# A helical minibinder against a bacterial ACT domain-containing protein

A lone glutamine stands out in the binding site of this bacterial ACT domain-containing protein. Its long polar side chain belongs to a mostly helical surface dominated by aliphatic residues, serines and threonines.

Target sequence: MYGRTISFTLLAPSLWAVLETIAKTTSTPDMTRYAFKTGDNSGVIIEIFADKEMAGSQLDILKAVQSLNEQAMAKVTVVEGYSV

Starting minibinder, 93 residues: DLVRLLRTELRNLAEAIREGDWDRAFIVVGVVLVVIDTILLALRKELRDARAAGDEEEARRAARDIRYYLRAQRRARRAKRIIEEIRRELRNQ

Folding the sequences together gives this model.
Amino acid sequence: MYGRTISFTLLAPSLWAVLETIAKTTSTPDMTRYAFKTGDNSGVIIEIFADKEMAGSQLDILKAVQSLNEQAMAKVTVVEGYSV
Amino acid sequence: DLVRLLRTELRNLAEAIREGDWDRAFIVVGVVLVVIDTILLALRKELRDARAAGDEEEARRAARDIRYYLRAQRRARRAKRIIEEIRRELRNQ
């Protein structure tokens, strides 16, 4: 198994609607996704894949959060790796 | 509701521009673009799903909405360039 963790902040809590829409729109049986609010405008999204190739094909949440970082100056940290 | 969020952020953008708050305008136009891109993502899925189901009325509706938000995206990108240019000119003073 291969995992991706995305830690981020949002400029406003209303931007959760963006991430919720992307999560609903890109739902697939090939991936397990967990999303946690760690504050009103911060969160962690965990995505779990069968392998690294699958992770490389499922980028919609990561791209949206990175676009928010680029355009709205939000902080994003991404970590990926294999299961133990 | 992303459409309501877009309407709110467009009003905030207009307000920032009217006030000459170009740093805020730059932040808000960035948010506008992310919201439009997200609406387009959802609409493209709706179009794919409608075509797969043979629902031609829904497919026409989704395609029409996609064209509308592509126009909105072009306008927002143009506004972002203008805001960036104004900010750059003010830094060079």

Every structure and every effect on binding described here comes from computation, not experiment.

At the start, the binder's first helix lays L2 against target A17, V18 and T21, and L5 against target S14. On its second helix, V34 meets target L68, while T38, L41 and K45 follow the target helix from V18 to T25. Each trial mutates the best design so far, called the template. Residues belong to the binder unless assigned to the target.

## Trial 1: V31I/V34A

On the second helix, V31 grazes target L11 and L15, and V34 rests on target L68. When V31I/V34A is introduced, predicted binding is essentially unchanged, and the template is kept. Both new residues make only light contacts, which include target Q71 and A72, and T38 loses its packing against target I22. The larger side chain may offset the smaller one.

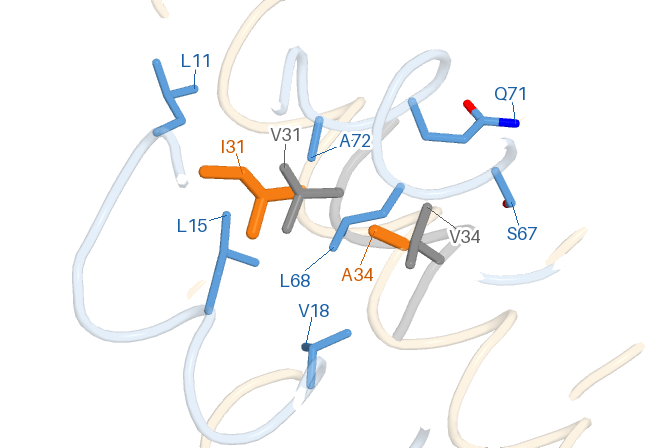
V31I/V34A, with old side chains in gray, new ones in orange, and target L11, L15, V18, S67, L68, Q71 and A72 in blue. Each close-up shows one of several predicted models, with close polar atoms joined by dashes; the text goes by what most predictions agree on, which may be fewer bonds.

## Trial 2: V35I/T38I

V35 only brushes target V18, whereas T38 nestles among target V18, T21 and I22. Following V35I/T38I, the target is predicted to be bound far worse than by the template, which stands. The variant has no reliable bound arrangement. Isoleucine may crowd the space that threonine fills, although either mutation could be responsible.

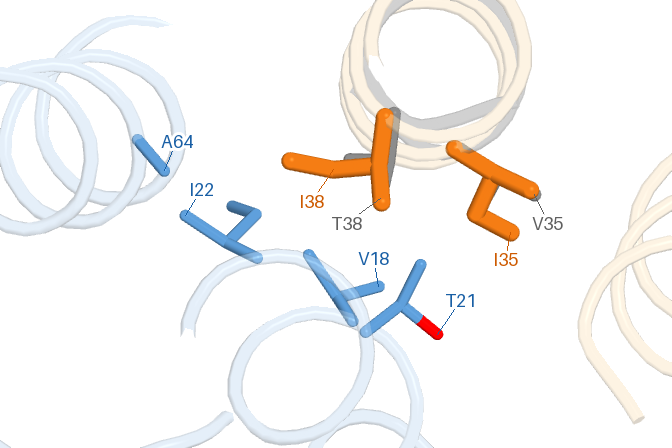
V35I/T38I laid onto the template's pose, with target V18, T21, I22 and A64.

## Trial 3: E9N/F26Y

E9, on the first helix, has no persistent contact with the target, and F26, on the second, just reaches target Q71. If you make E9N/F26Y, predicted binding goes up, and this becomes the template. N9 remains out of contact and Y26 still only skims target Q71, so the contacts do not explain the gain. A hydroxyl near the glutamine or the loss of a negative charge might help.

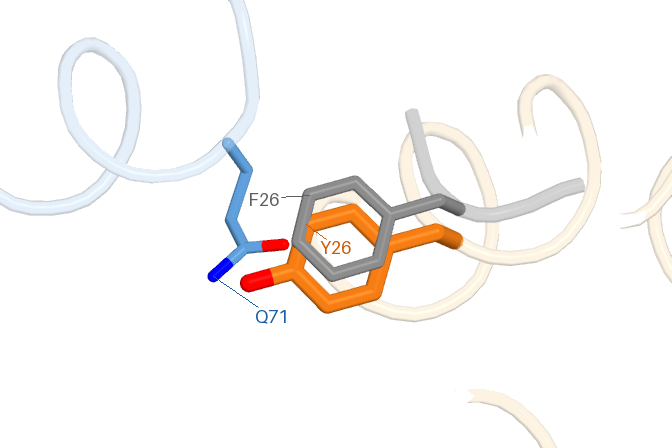
F26Y beside target Q71.

## Trial 4: Y26R/V28I

Y26 lightly touches target Q71, while nearby V28 does not engage the target. Modelled binding with Y26R/V28I holds, and neither mutation is adopted. R26 forms a hydrogen bond to the backbone of target Q71, and I28 stays clear of the interface. The bond may only repay the cost of ordering and desolvating a flexible, charged side chain.

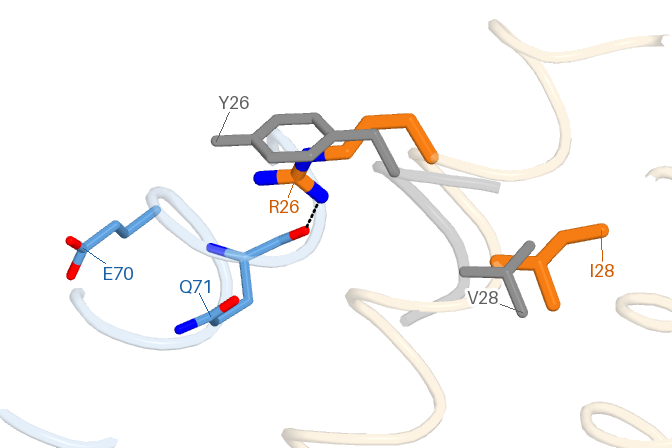
Y26R/V28I with target E70 and Q71.

## Trial 5: D1S

D1 precedes the first helix and has no lasting target contact. Under the D1S variant, interaction with the target is predicted to be favoured, and the mutation is carried forward. S1 finds no partner on the target either, which suggests an indirect effect, perhaps through the removal of negative charge or a change in how the helix begins.

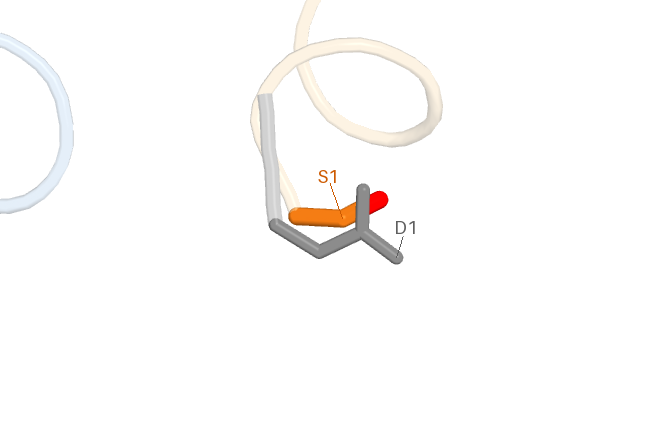
D1S, with no target residue near enough to draw.

## Trial 6: V3P/E15R

V3 and E15 lie on the first helix, outside the interface. When V3P/E15R is introduced, computed binding is improved, and both join the template. Neither new residue settles against the target. Proline is often accommodated in a helix's first turn and may steady the region around L2, while E15R makes the binder more positive. Their contributions cannot be separated.

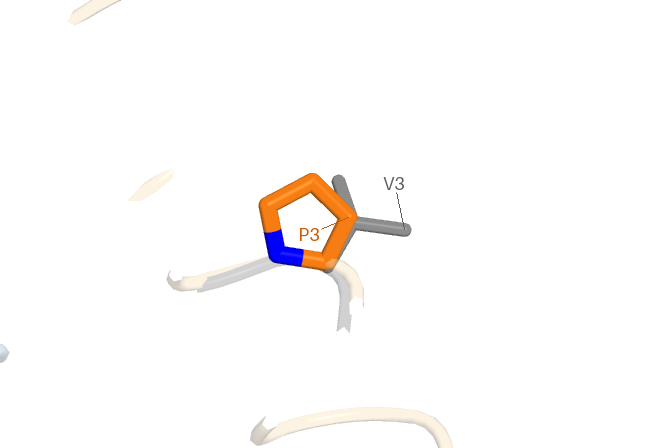
V3P, with no target residue within drawing distance.

## Trial 7: L2E/Y26T

L2 covers target A17, V18 and T21, and Y26 by now lies firmly against target Q71. Following L2E/Y26T, the target is expected to be bound far worse, and the pair is dropped. No dependable complex emerges. A carboxylate is probably costly on this largely nonpolar patch, and threonine may also lack the reach of the tyrosine ring.

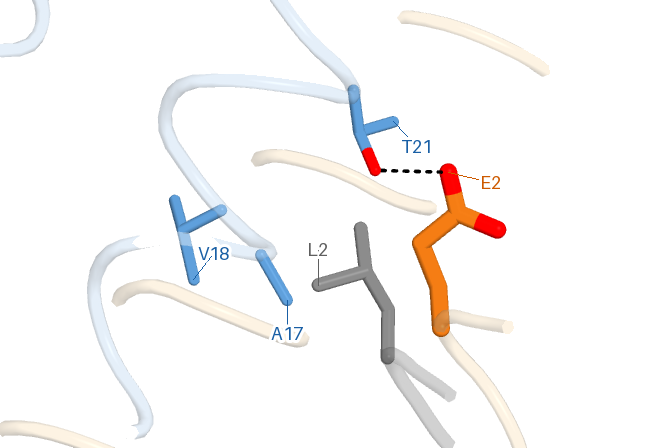
L2E with target A17, V18 and T21.

## Trial 8: T38L/K80S

T38 sits against target V18, T21 and I22, while K80, on the third helix, grazes target Q71. If you make T38L/K80S, predicted binding goes down sharply, so the template is retained. The variant cannot be placed on the target with confidence. This is the second large loss involving a bulkier residue at position 38, which suggests a tight space, though K80S may contribute.

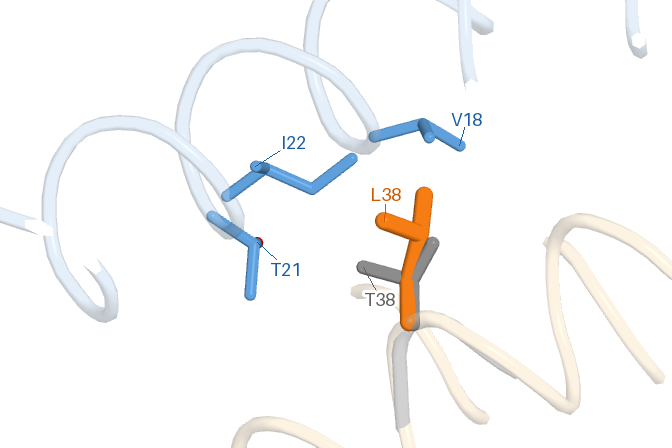
T38L superimposed on the template's pose, with target V18, T21 and I22.

## Trial 9: V31R

V31 makes glancing contact with three target leucines, L11, L15 and L68. Computed binding with V31R worsens greatly, and valine stays. R31 does press against target L15, but closer contact need not be favourable. The likely cost is a long, charged side chain among leucines that offer nothing in exchange for its lost hydration.

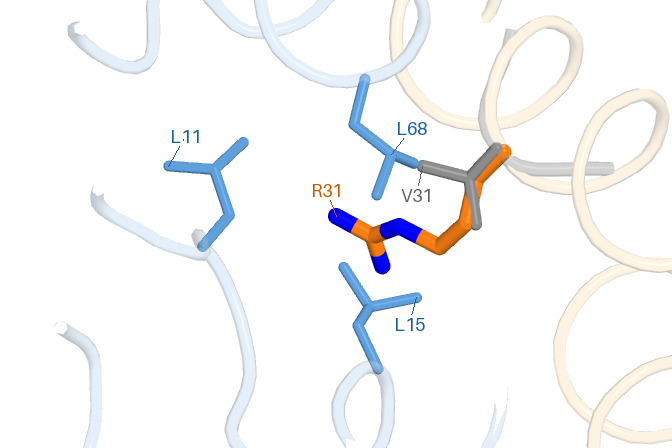
V31R with target L11, L15 and L68.

## Trial 10: S1D/V31I

S1 is free of the target, and V31 lies at the edge of the same target leucines. Under the S1D/V31I variant, interaction is predicted to be disfavoured, leaving the template as it is. I31 fits more closely against target L11 and L15, but I27, a turn away, loses its hold on target A72. Because S1D undoes an earlier gain, isoleucine need not be the cause.

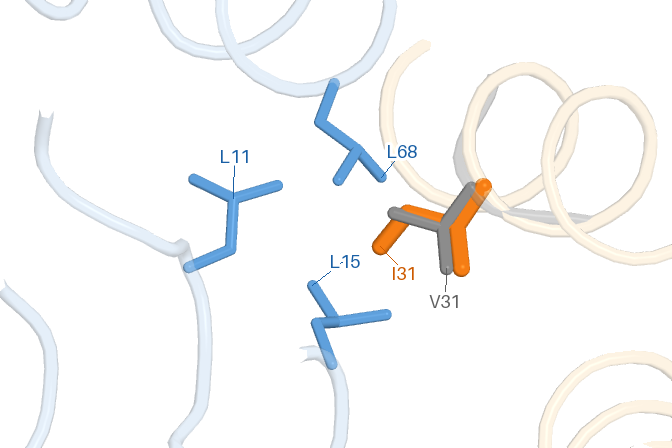
V31I with target L11, L15 and L68.

## Trial 11: L2A/K45I

L2 spans target A17, V18 and T21, and K45, further along the second helix than T38, leans on target T25. When L2A/K45I is introduced, modelled binding is severely weakened, and the variant is set aside. Its bound position is uncertain. Alanine presumably leaves much of leucine's patch uncovered, and branched isoleucine may not reproduce the contact of lysine's flexible chain.

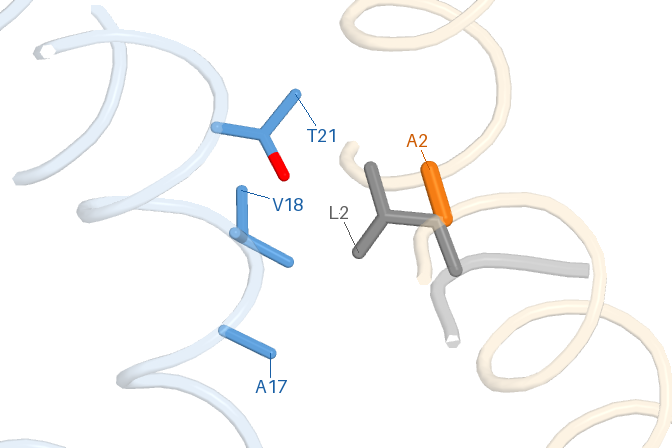
L2A with target A17, V18 and T21.

## Trial 12: V34P

V34, in the middle of the second helix, now contacts target S67 and L68. Following V34P, the target is predicted to be bound less well, so valine is kept. P34 retains both contacts, but I27 comes away from target Q71 and A72. Proline cannot donate a backbone hydrogen bond and probably distorts the helix enough to shift packing two turns away.

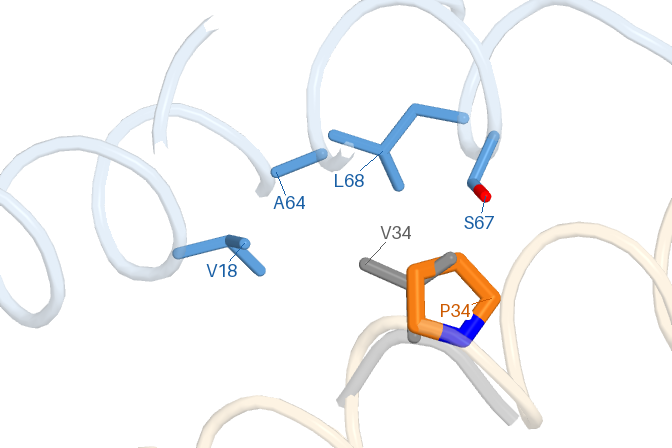
V34P with target V18, A64, S67 and L68.

## Trial 13: L5Q/Y26F

L5 rests on target S14, and Y26 on target Q71. If you make L5Q/Y26F, computed binding falls steeply, and the template is unchanged. Q5 keeps the contact with target S14 and adds a hydrogen bond to its backbone. However, F26 only brushes target Q71, and I27 loses its packing on target Q71 and A72. That loosening may outweigh the new bond.

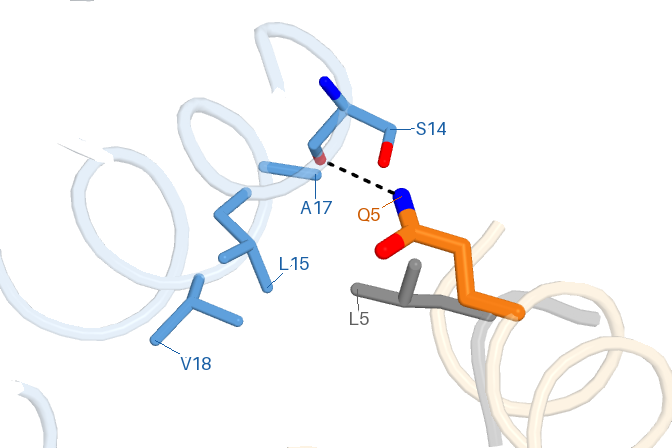
L5Q with target S14, L15, A17 and V18.

## Trial 14: L5M/Y26F

The residues replaced are again L5, against target S14, and Y26, against target Q71. Predicted binding with L5M/Y26F worsens greatly, and neither mutation is kept. M5 reaches target S14 and L15, V31 gains target M73, and V34 trades target S67 for target V18. F26 disengages, and I27 again parts from target Q71 and A72. The shared Y26F suggests that the hydroxyl matters, but both trials also remove L5.

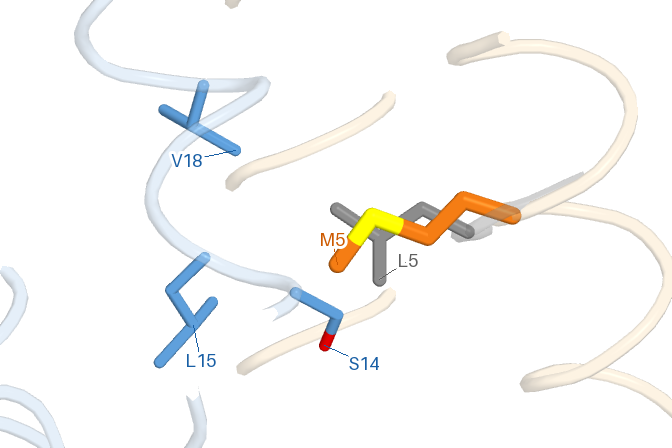
L5M with target S14, L15 and V18.

## Trial 15: R24Y/K80M

R24, early in the second helix, has no stable target contact, and K80 only skims target Q71. Under the R24Y/K80M variant, interaction is expected to be favoured, and it becomes the template. M80 lies snugly against target Q71, while Y24 stays off the target. Uncharged methionine may be easier than lysine to bury beside the glutamine, though an indirect benefit from R24Y is also possible.

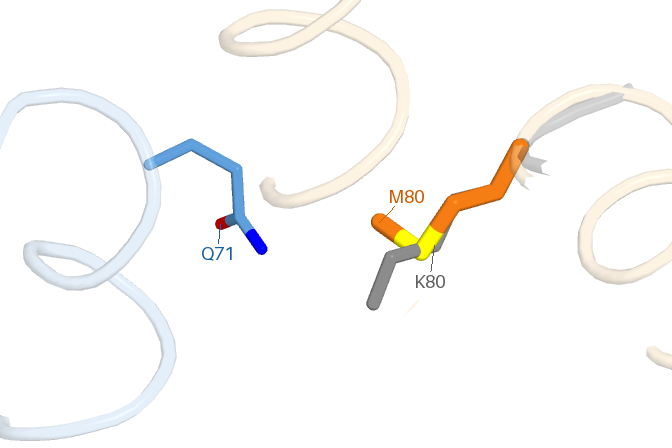
K80M beside target Q71.

## Trial 16: L2F/T38V

L2 and T38 share target V18 and T21, with L2 also touching target A17 and T38 target I22. When L2F/T38V is introduced, predicted binding is much weakened, and the template stands. There is no trustworthy complex to inspect. Phenylalanine may be too bulky for leucine's place. Valine is close to threonine in size, so any harm from T38V would point to the missing hydroxyl.

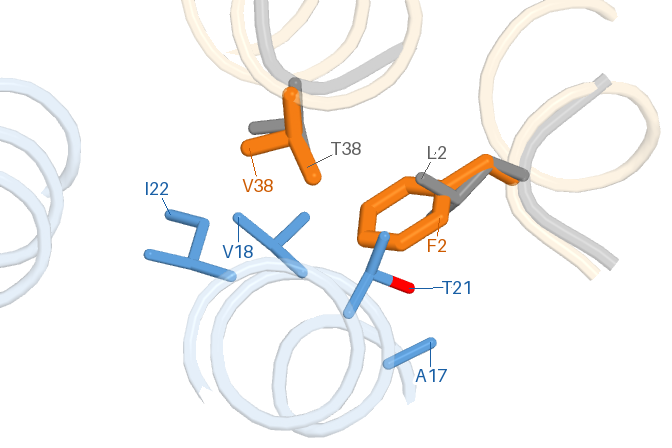
L2F/T38V laid onto the template's pose, with target A17, V18, T21 and I22.

## Trial 17: V34A

V34 bears on target S67 and L68. Following V34A, the target is predicted to be bound far worse, and valine remains. No convincing binding position is found, plausibly because removing two methyl groups leaves a gap beside target L68. The same mutation is tolerated in trial 1, where the accompanying V31I or the different template may account for the contrast.

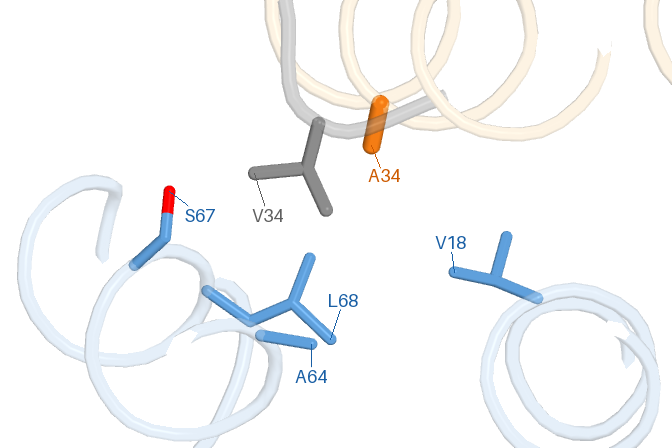
V34A with target V18, A64, S67 and L68.

## Trial 18: A42Q/M80G

A42, on the second helix, lightly touches target T21 and T25, and M80 flanks target Q71. If you make A42Q/M80G, modelled binding drops sharply, and the pair is not adopted. Q42 presses on target T21, but G80 has no side chain to reach target Q71, and I27 loses target A72. Glycine may also loosen the third helix, and crowding by Q42 cannot be excluded.

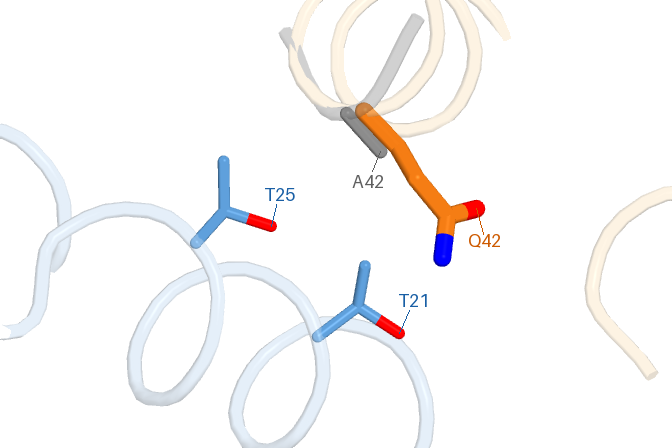
A42Q with target T21 and T25.

## The final design

The best design is the template from trial 15, which carries D1S/V3P/E9N/E15R/R24Y/F26Y/K80M. Its predicted binding is far better than that of the starting design, and its interface is modelled with confidence.

Final sequence: SLPRLLRTNLRNLARAIREGDWDYAYIVVGVVLVVIDTILLALRKELRDARAAGDEEEARRAARDIRYYLRAQRRARRAMRIIEEIRRELRNQ

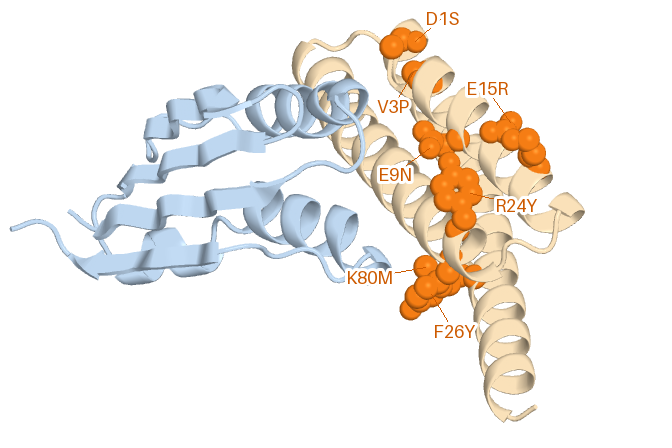
The final complex, with the target in pale blue, the binder in pale orange, and side chains that differ from the start as orange spheres.

## What this target wants from a binder

Along the target helix from A17 to T25, the predictions favour leucine at binder position 2 and compact threonine at 38, with L41 and K45 continuing the contact. Every variant that alters L2 or T38 fares far worse, although each carries a second mutation. Against target L15 and L68, they favour modest aliphatic side chains, with valine at both 31 and 34. Arginine at 31 and proline or alanine at 34 are each disfavoured on their own.

Around target Q71, the predictions favour enclosure by uncharged side chains: Y26, I27 and M80. Loss of I27's packing recurs among the poorer designs, and neither variant that adds a hydrogen bond to the target backbone comes out ahead. Outside the interface, three gains coincide with removing an acidic residue in or beside the first helix, though only D1S is isolated. Overall, the predictions favour keeping the close nonpolar fit, refining its edges, and avoiding buried charge, gaps and mid-helix proline.